# Nanobody variants against a bAvd-like domain-containing protein

The target was a bAvd-like domain-containing protein from Bacteria candidate phyla.

Target sequence: MIHKIYELYKSFHDFLRLFPKSEKYSLGQKIENTILEILEFSLQAASASKQEKTALLKTTDIKLNLLKILIRLANEIKAIDNKKYLILQEKLQEIGKMIGGWMRYLN

Starting nanobody sequence: QLQLVESGGGLVQAGGSMRLSCAASGSIFYDLTGWHRQAPGKQRELVAAIQELIISYDDSVKGRFTISRDNTKNTVYLQMNSLKVEDTAVYYCARRRYTADAEKLYWGQGTQVTVSS

Predicted starting complex, target first:
């Protein structure tokens, strides 16, 4: 999970270089910050108690859903093309399943 | 097909120790891998799980059981110490592998652990 979130960030960071200037420091920055928050919460979950881990993973799942919406918007306004969108969507779906798997294990 | 081969189990006296092993085909580092147990007449329950840096234990085994992973052998271990009669169950190794489109769950055959008083 943590390494997959790192690879998502790495891919998005590369795509951010090509964002239109009008979107780079608004939508682009929000997406980047949201990925970094997800990574931070996942690192906290690694060392957390069972109860804290569950709460952190629920928050991470909410942030991941927000991230899916923002990335869809970035594609709709042409900040990223369909190829880049599909690359990011594939990574988001995999990470979402990993979060869901942990939440099922901890319940 | 991903396969899981469990070993270890058997009969042990209360207060004793036992180590279970689960050898997997292919890399397990990113997979959610762990141990479940099922006592007669009870539901199968999670005992311990590991994925990358994330480890979790059921409260009933915390401090007595330790999950670990050897990535070079693609093997997950369950070290069980201070065993109690209530730890008697069939122990199953489980592996969840993720893709964008799927979650695939694989089970081992199970191994009996019997703790005698």
């Amino acid at each position: 999970m943590i390494h997959k979130i790192y690879e998502l960030y790495k891919s998005f960071h590369d795509f951010l270089r090509l964002f239109p200037k009008s979107e780079k420091y608004s939508l682009g920055q929000k997406i980047e910050n949201t990925i970094l928050e997800i990574l931070e919460f996942s690192l906290q979950a690694a060392s957390a108690s069972k109860q804290e881990k569950t709460a952190l993973l629920k928050t991470t799942d909410i942030k991941l859903n927000l991230l899916k919406i923002l990335i869809r918007l970035a594609n709709e306004i042409k900040a990223i093309d369909n190829k880049k969108y599909l690359i990011l969507q594939e990574k988001l779906q995999e990470i979402g399943k990993m979060i869901g798997g942990w939440m099922r294990y901890l319940n | 097909q991903l396969q899981l081969v469990e070993s270890g189990g058997g009969l042990v006296q209360a207060g004793g120790s036992m180590r279970l092993s689960c050898a997997a085909s292919g890399s397990i580092f990113y997979d959610l891998t762990g141990w479940h147990r099922q006592a007669p007449g009870k539901q199968r329950e999670l005992v311990a799980a590991i994925q990358e840096l994330i480890i979790s234990y059921d409260d009933s085994v915390k401090g007595r059981f330790t999950i670990s992973r050897d990535n070079t052998k693609n093997t997950v271990y369950l070290q069980m110490n201070s065993l109690k009669v209530e730890d008697t169950a069939v122990y199953y190794c489980a592996r969840r592998r993720y893709t964008a489109d799927a979650e695939k769950l694989y089970w081992g055959q199970g191994t009996q652990v019997t703790v005698s008083s």

All structures here were predicted, and the binding outcomes were computed from them rather than measured.

## Step 1: Positions 51 and 55

Two changes were made in the binder's CDR2, glutamine 51 to tyrosine and isoleucine 55 to tyrosine (numbering runs sequentially along each chain, not by an antibody scheme). Gln51 had rested against target Trp102 and hydrogen-bonded to it, while the Ile55 backbone had hydrogen-bonded to target Lys53.

In the prediction, the pair made the binder far less sticky toward the target. No reliable bound arrangement emerged, so the starting design remained the parent sequence. Tyrosine may have been too bulky to replace glutamine beside the tryptophan, though either change could have been responsible.

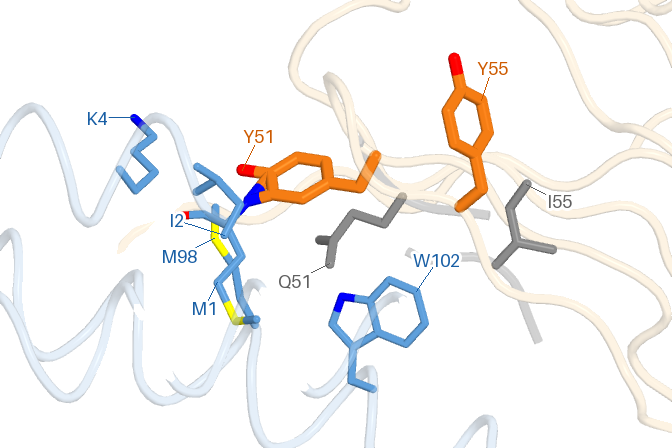
Glutamine 51 to tyrosine and isoleucine 55 to tyrosine, with old side chains in gray, new ones in orange, and target residues including Met1, Ile2 and Trp102 in blue. Throughout, dashed lines are the polar contacts of just the one model drawn; the text counts only contacts that most of the models share.

## Step 2: Positions 56 and 101

This step changed binder serine 56 to leucine in CDR2 and aspartate 101 to tyrosine in CDR3. Ser56 had touched target Trp102, and Asp101 had only grazed target Lys97.

Swapped into the parent sequence, the changes boosted predicted binding, and both were carried forward. Leu56 lay against target Lys50, Trp102, Tyr105 and Leu106, while Tyr101 met target Glu90 and hydrogen-bonded to it. Leucine plausibly filled a largely hydrophobic patch that serine could not cover, but the tyrosine may also have contributed.

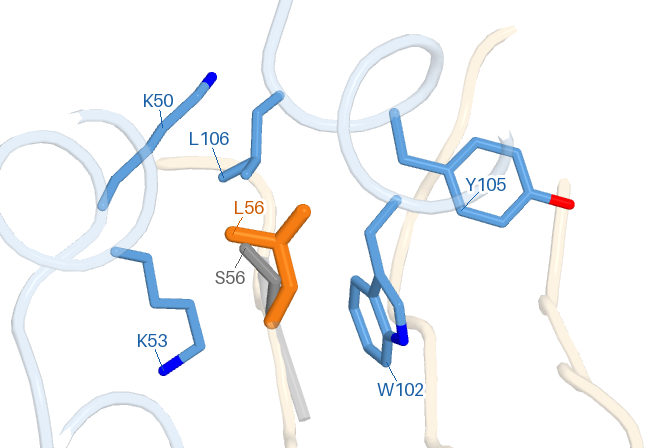
Serine 56 to leucine, with target Lys50, Lys53, Trp102, Tyr105 and Leu106.

## Step 3: Position 98

In CDR3, the change was binder tyrosine 98 to phenylalanine. The tyrosine had leaned on target Lys97 and Met98.

When the binder took on this change, the result was an improvement in computed binding, and the variant became the parent sequence. Phe98 kept those contacts and added target Gly101, while binder Ile54 gained target Ile2. This stretch of helix probably suited a nonpolar ring, with no hydroxyl to strip of water.

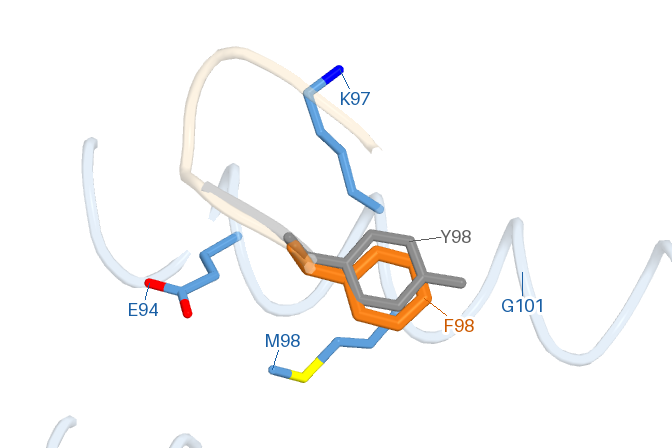
Tyrosine 98 to phenylalanine, with target Glu94, Lys97, Met98 and Gly101.

## Step 4: Positions 54 and 56

The binder's CDR2 received isoleucine 54 to arginine and leucine 56 to valine. Ile54 had contacted target Ile2, Ala46 and Trp102, and Leu56 had covered target Lys50, Lys53, Trp102, Tyr105 and Leu106.

Carrying both, the nanobody was predicted to be a far weaker binder than the parent sequence, which was retained. The variant could not be placed on the target with confidence. Arginine may have pushed a charge into a greasy site flanked by lysines, and valine may have lacked leucine's reach.

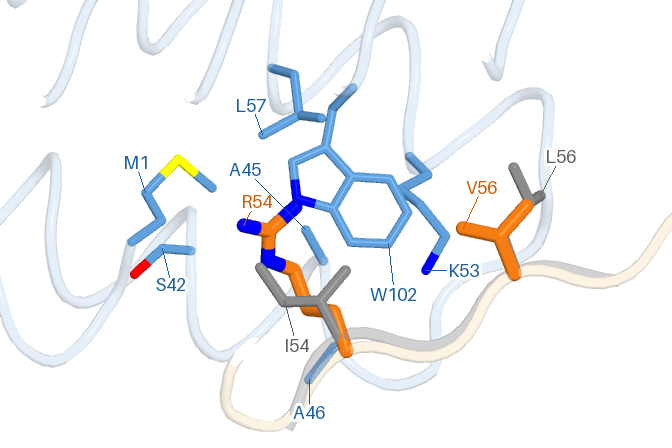
Isoleucine 54 to arginine and leucine 56 to valine, laid onto the earlier design's pose, with target residues including Ala46, Lys53 and Trp102.

## Step 5: Positions 101 and 103

The changes were tyrosine 101 to histidine and glutamate 103 to phenylalanine, both in the binder's CDR3. Tyr101 had hydrogen-bonded to target Glu90, and Glu103 had formed a salt bridge with target Arg104.

As modelled, they rendered the binder much less sticky and were dropped. The complex was too uncertain to read contacts from. Phenylalanine cannot form a salt bridge, which offered a likely cause, although the histidine's effect could not be separated.

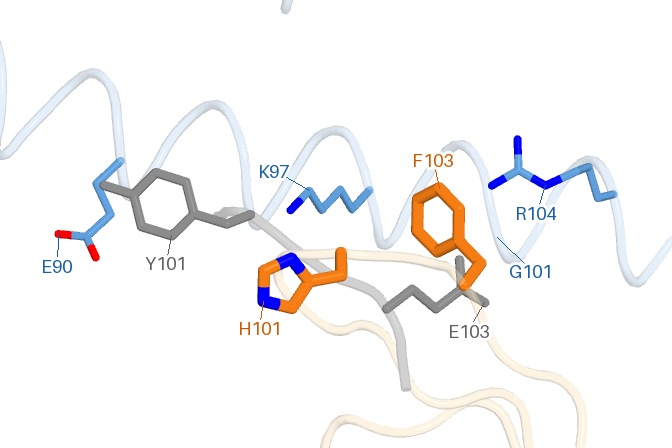
Glutamate 103 to phenylalanine and tyrosine 101 to histidine, with target Glu90, Lys97, Gly101 and Arg104.

## Step 6: Positions 30 and 102

Binder tyrosine 30 to leucine in CDR1 was paired with alanine 102 to histidine in CDR3. Tyr30 had rested on target His3, and Ala102 had brushed target Lys97.

Placed in the parent sequence, the pair did not appreciably alter predicted binding and was not adopted. Leu30 touched target His3 and Lys4, while His102 still only brushed target Lys97. Leucine apparently supplied enough nonpolar surface to stand in for the ring.

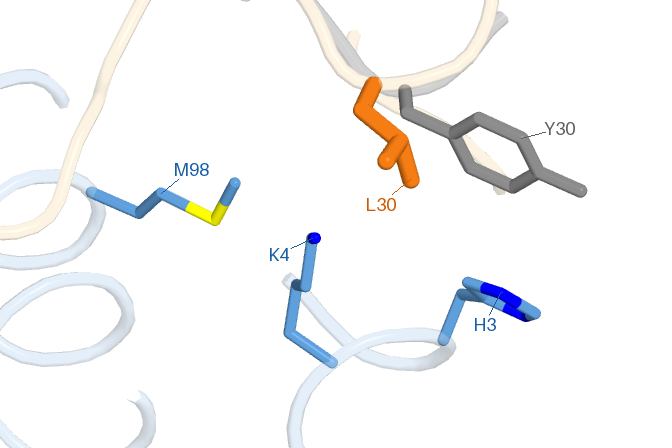
Tyrosine 30 to leucine, with target His3, Lys4 and Met98.

## Step 7: Positions 97 and 104

This step changed binder arginine 97 to histidine and lysine 104 to tyrosine. Neither CDR3 residue had made a consistent contact with the target.

Once the binder took on both, the result was a large loss of predicted binding, and the parent sequence stood. No dependable binding mode was found. Direct contacts did not explain this; the original residues may have supported the loop's shape.

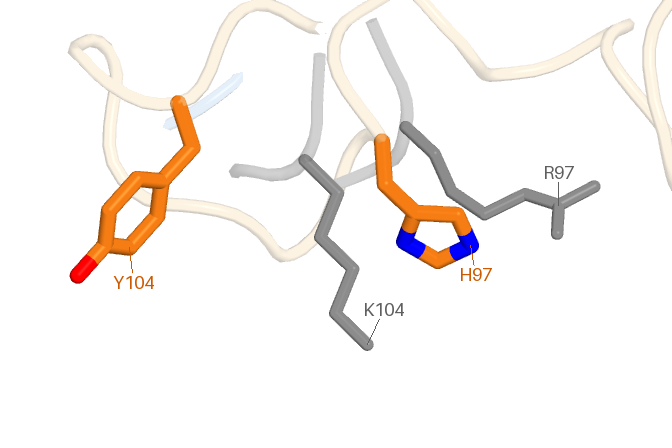
Arginine 97 to histidine and lysine 104 to tyrosine, with no target residue close enough to draw.

## Step 8: Positions 30 and 99

Binder tyrosine 30 to isoleucine in CDR1 came with threonine 99 to methionine in CDR3. Tyr30 had contacted target His3, and Thr99 had skimmed target Glu94 and Lys97.

With these changes, the nanobody was expected to bind far more weakly than the parent sequence, and neither was kept. Ile30 and Met99 touched the same target residues as their predecessors, so the contacts left the drop unexplained.

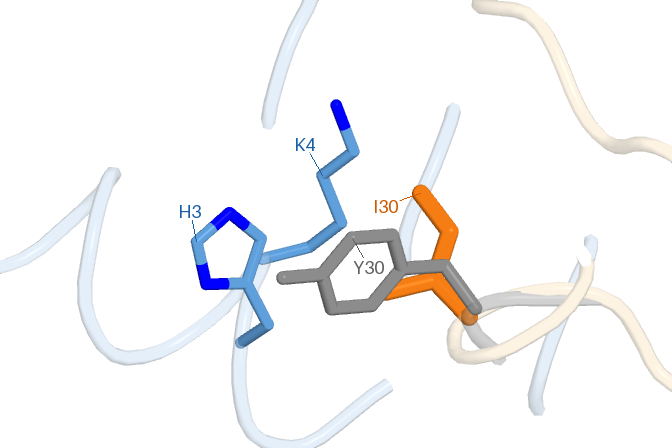
Tyrosine 30 to isoleucine, with target His3 and Lys4.

## Step 9: Positions 30 and 49

The binder received tyrosine 30 to glutamine in CDR1 and alanine 49 to tryptophan in CDR2. Tyr30 had lain against target His3, and Ala49 against target Trp102 and Tyr105.

In the computation, the pair left the binder far less sticky, and it was discarded. No trustworthy complex was obtained. A tryptophan probably could not fit where alanine's methyl group met the target's aromatic rings, though the glutamine may have added to the loss.

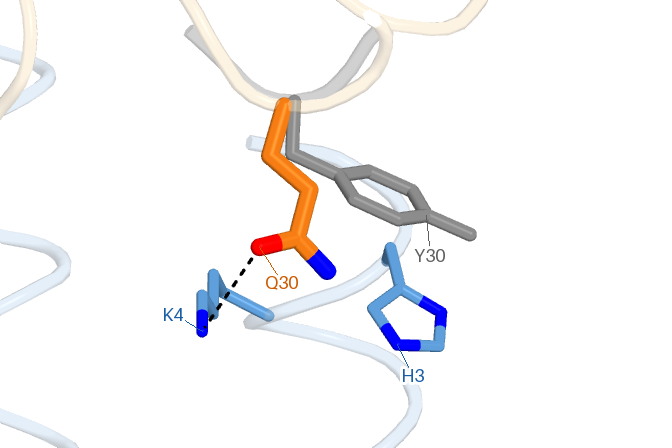
Tyrosine 30 to glutamine, with target His3 and Lys4.

## Step 10: Positions 32 and 103

The changes were binder leucine 32 to isoleucine in CDR1 and glutamate 103 to tyrosine in CDR3. Leu32 had sat against target Gly101, Trp102 and Tyr105, and Glu103 had paired with target Arg104.

Introduced into the parent sequence, they severely impaired modelled binding and were set aside. Ile32 kept the same neighbours, while Tyr103 lay against target Arg104 without a salt bridge. The missing charge pair was a plausible cause, but isoleucine's different branching could also have mattered.

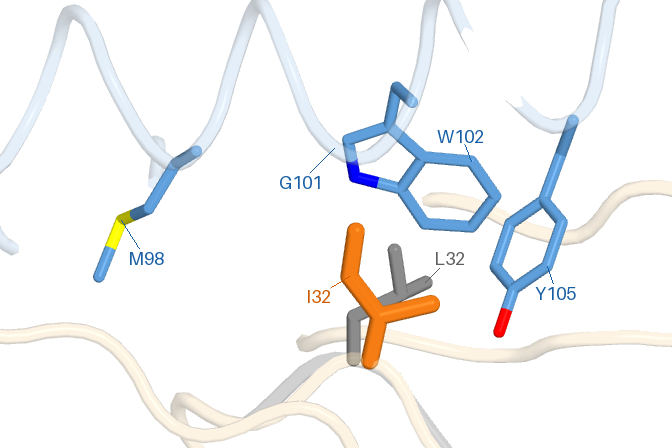
Leucine 32 to isoleucine, with target Met98, Gly101, Trp102 and Tyr105.

## Step 11: Positions 100 and 103

The binder's CDR3 received alanine 100 to lysine and glutamate 103 to glutamine. Ala100 had touched target Glu90, and Glu103 had held its salt bridge to target Arg104.

Taking on both brought a steep loss of predicted binding, so the parent sequence stayed. Lys100 formed a salt bridge with target Glu90, but Gln103 only grazed target Lys97, Gly101 and Arg104. Binder Arg96 also lost its hydrogen bond and packing with target Tyr105, while binder Ile54 gained target Met1. Together with steps 5 and 10, this suggested that the charge of Glu103 mattered, although each replacement had come with another change.

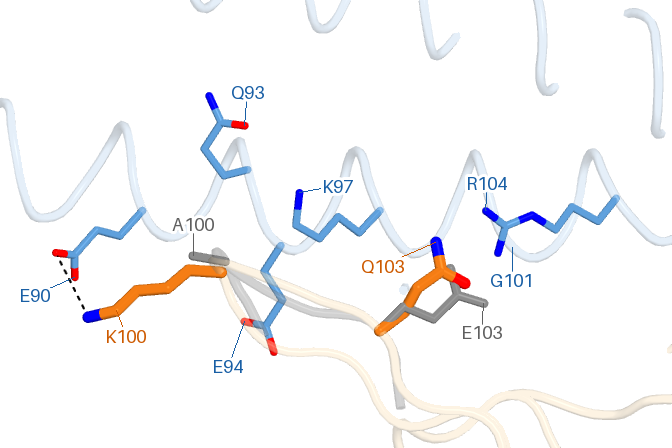
Alanine 100 to lysine and glutamate 103 to glutamine, with target residues including Glu90, Lys97 and Arg104.

## Step 12: Position 98

The single change was binder phenylalanine 98 to methionine. The CDR3 ring had covered target Lys97, Met98 and Gly101.

Carrying methionine, the nanobody was computed to be a weaker binder than the parent sequence, and phenylalanine was retained. The new side chain reached target Lys97 and Met98 but not Gly101. Binder Arg96 let go of target Tyr105, although binder Gln51 gained a hydrogen bond to the target Met1 backbone and binder Ala100 picked up target Gln93 and Glu94. A flat, rigid ring probably fitted the helix near its glycine better than a flexible chain did.

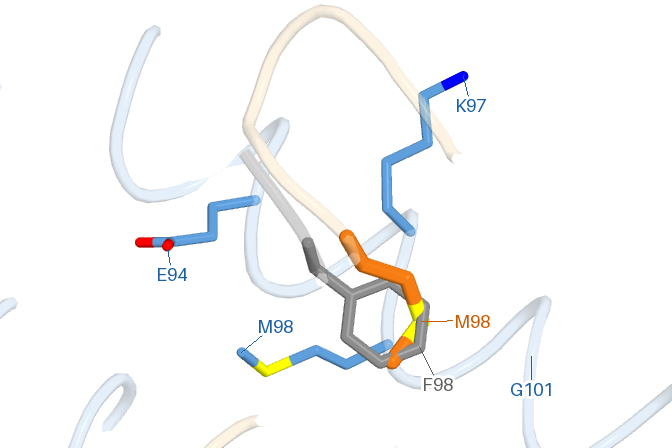
Phenylalanine 98 to methionine, with target Glu94, Lys97, Met98 and Gly101.

## Step 13: Positions 54 and 56

This step changed binder isoleucine 54 to valine and leucine 56 to glutamine in CDR2. Both old residues had touched target Trp102, with Ile54 extending to target Ile2 and Ala46, and Leu56 to target Lys50, Lys53, Tyr105 and Leu106.

In the model, the pair made the binder much less sticky and was not carried forward. Val54 no longer reached target Ile2, and Gln56 lost target Tyr105. Shortening one side chain and making the other polar likely thinned the hydrophobic cover around the tryptophan.

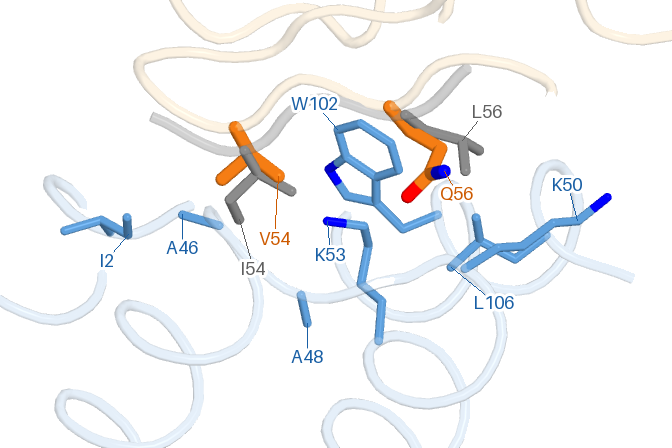
Leucine 56 to glutamine and isoleucine 54 to valine, with target residues including Ile2, Ala46, Lys50 and Trp102.

## Step 14: Position 56

Binder leucine 56 to alanine was tried alone. This CDR2 leucine had spanned target Lys50, Lys53, Trp102, Tyr105 and Leu106.

Swapped into the parent sequence, the change impaired predicted binding, so leucine stayed. Ala56 touched only target Lys53 and Trp102. This isolated a contribution from Leu56, probably through its nonpolar reach, and supported a role for it in step 2.

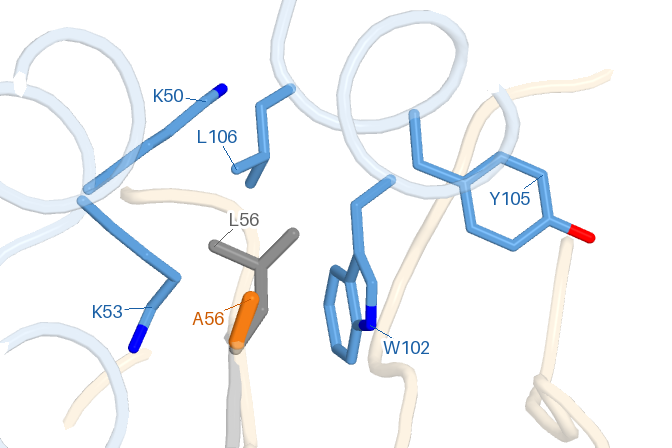
Leucine 56 to alanine, with target Lys50, Lys53, Trp102, Tyr105 and Leu106.

## Step 15: Positions 33 and 52

Binder threonine 33 to valine in CDR1 accompanied glutamate 52 to aspartate in CDR2. Thr33 had made no lasting target contact, while Glu52 had lain against target Met1, Ile2 and His3 and hydrogen-bonded to their backbone.

When the binder took on both, predicted binding improved, and the variant became the parent sequence. Asp52 hydrogen-bonded to the backbone of target Ile2 and His3 and rested on Ile2. Val33 stayed out of contact, and binder Tyr30 gained packing and a hydrogen bond with target Glu7. The shorter acid may have capped the start of the target helix more neatly, or valine may have steadied the nanobody's fold.

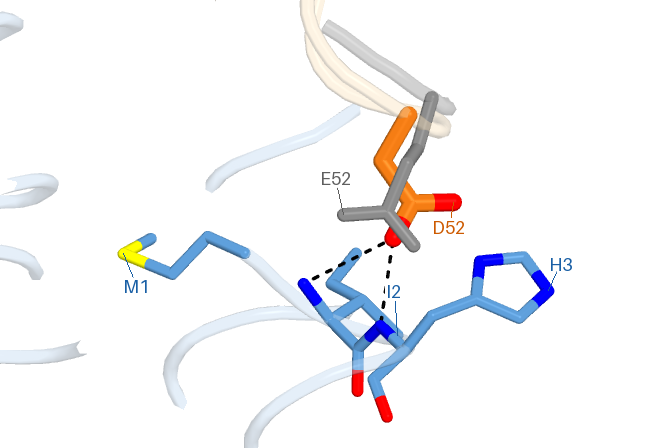
Glutamate 52 to aspartate, with target Met1, Ile2 and His3.

## Step 16: Position 99

The change was binder threonine 99 to serine, at a CDR3 position that had only brushed target Glu94 and Lys97.

Carrying serine, the nanobody was predicted to bind about as well as the parent sequence, which was kept. Ser99 made the same glancing contacts, suggesting that threonine's methyl group added little. Binder Asp52 gained a hydrogen bond to the target Met1 backbone, while binder Tyr30 and Gln51 lost target Glu7 and Met1, respectively. These shifts were apparently minor or offset one another.

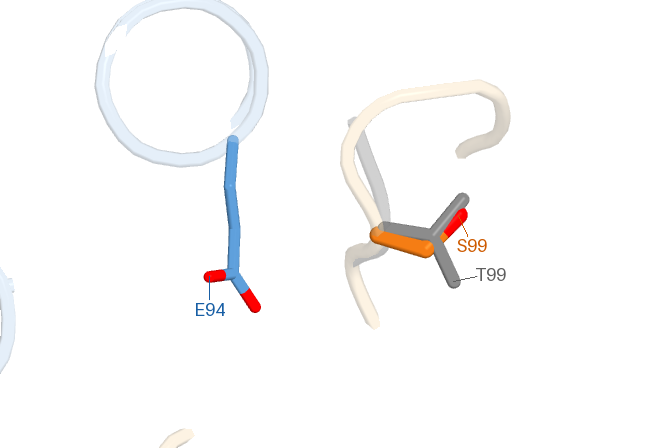
Threonine 99 to serine, with target Glu94.

## Step 17: Positions 30 and 96

The binder received tyrosine 30 to aspartate in CDR1 and arginine 96 to isoleucine in CDR3. Tyr30 had touched target His3, Lys4 and Glu7, hydrogen-bonding to the glutamate. Arg96 had leaned on and hydrogen-bonded to target Tyr105, close to the like charge of target Arg104.

In the prediction, the pair rendered the binder less sticky, and it was dropped. Asp30 formed a salt bridge with target Lys4 but lost His3 and Glu7, and Ile96 touched target Tyr105 without a hydrogen bond. Better charge matching seemingly did not repay the lost packing and hydrogen bonds.

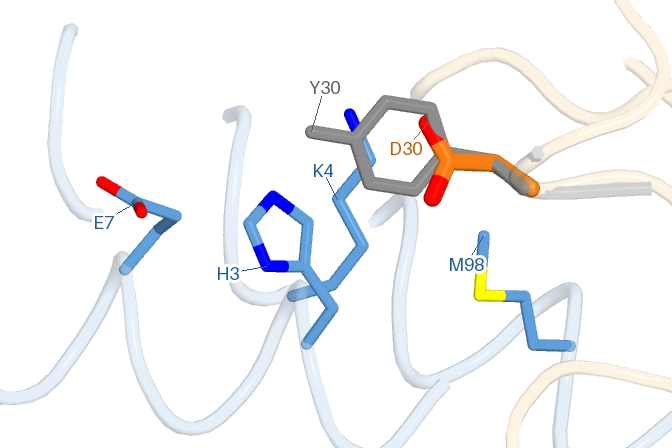
Tyrosine 30 to aspartate, with target His3, Lys4, Glu7 and Met98.

## The resulting design

The best design came from step 15 and carried threonine 33 to valine, glutamate 52 to aspartate, serine 56 to leucine, tyrosine 98 to phenylalanine and aspartate 101 to tyrosine. It was predicted to bind far better than the start, with a confidently modelled interface.

Final sequence: QLQLVESGGGLVQAGGSMRLSCAASGSIFYDLVGWHRQAPGKQRELVAAIQDLIILYDDSVKGRFTISRDNTKNTVYLQMNSLKVEDTAVYYCARRRFTAYAEKLYWGQGTQVTVSS

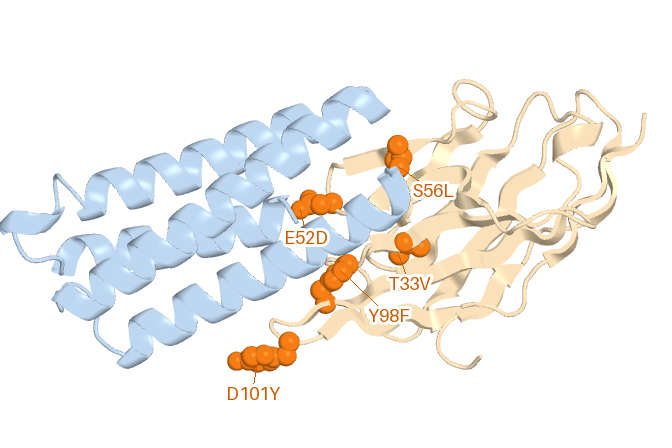
The whole final complex, with the target in pale blue, the binder in pale orange and side chains that differ from the start as orange spheres.

## What the predictions favored

The predictions favored close nonpolar packing around target Trp102 and Tyr105, supplied by binder Leu32, Ala49, Ile54 and Leu56 along with framework Leu46. Binder Gln51, His36 and Arg96 added hydrogen bonds to those rings. Single changes gave the clearest preferences: leucine over alanine at binder position 56, and phenylalanine over tyrosine or methionine at 98.

Around that core, paired changes pointed less firmly to a short acid at binder position 52 for the target's N-terminal backbone, glutamate at 103 for target Arg104, and tyrosine at 101 for target Glu90. Binder position 30 accommodated tyrosine or leucine against target His3.

Variants fared poorly in the predictions when they included bulky rings at binder positions 49, 51 or 55, smaller or polar residues at 54 and 56, or an uncharged residue at 103. New salt bridges did not rescue variants that gave up existing contacts, and even binder Arg97 and Lys104, which made no steady contact with the target, were better left in place.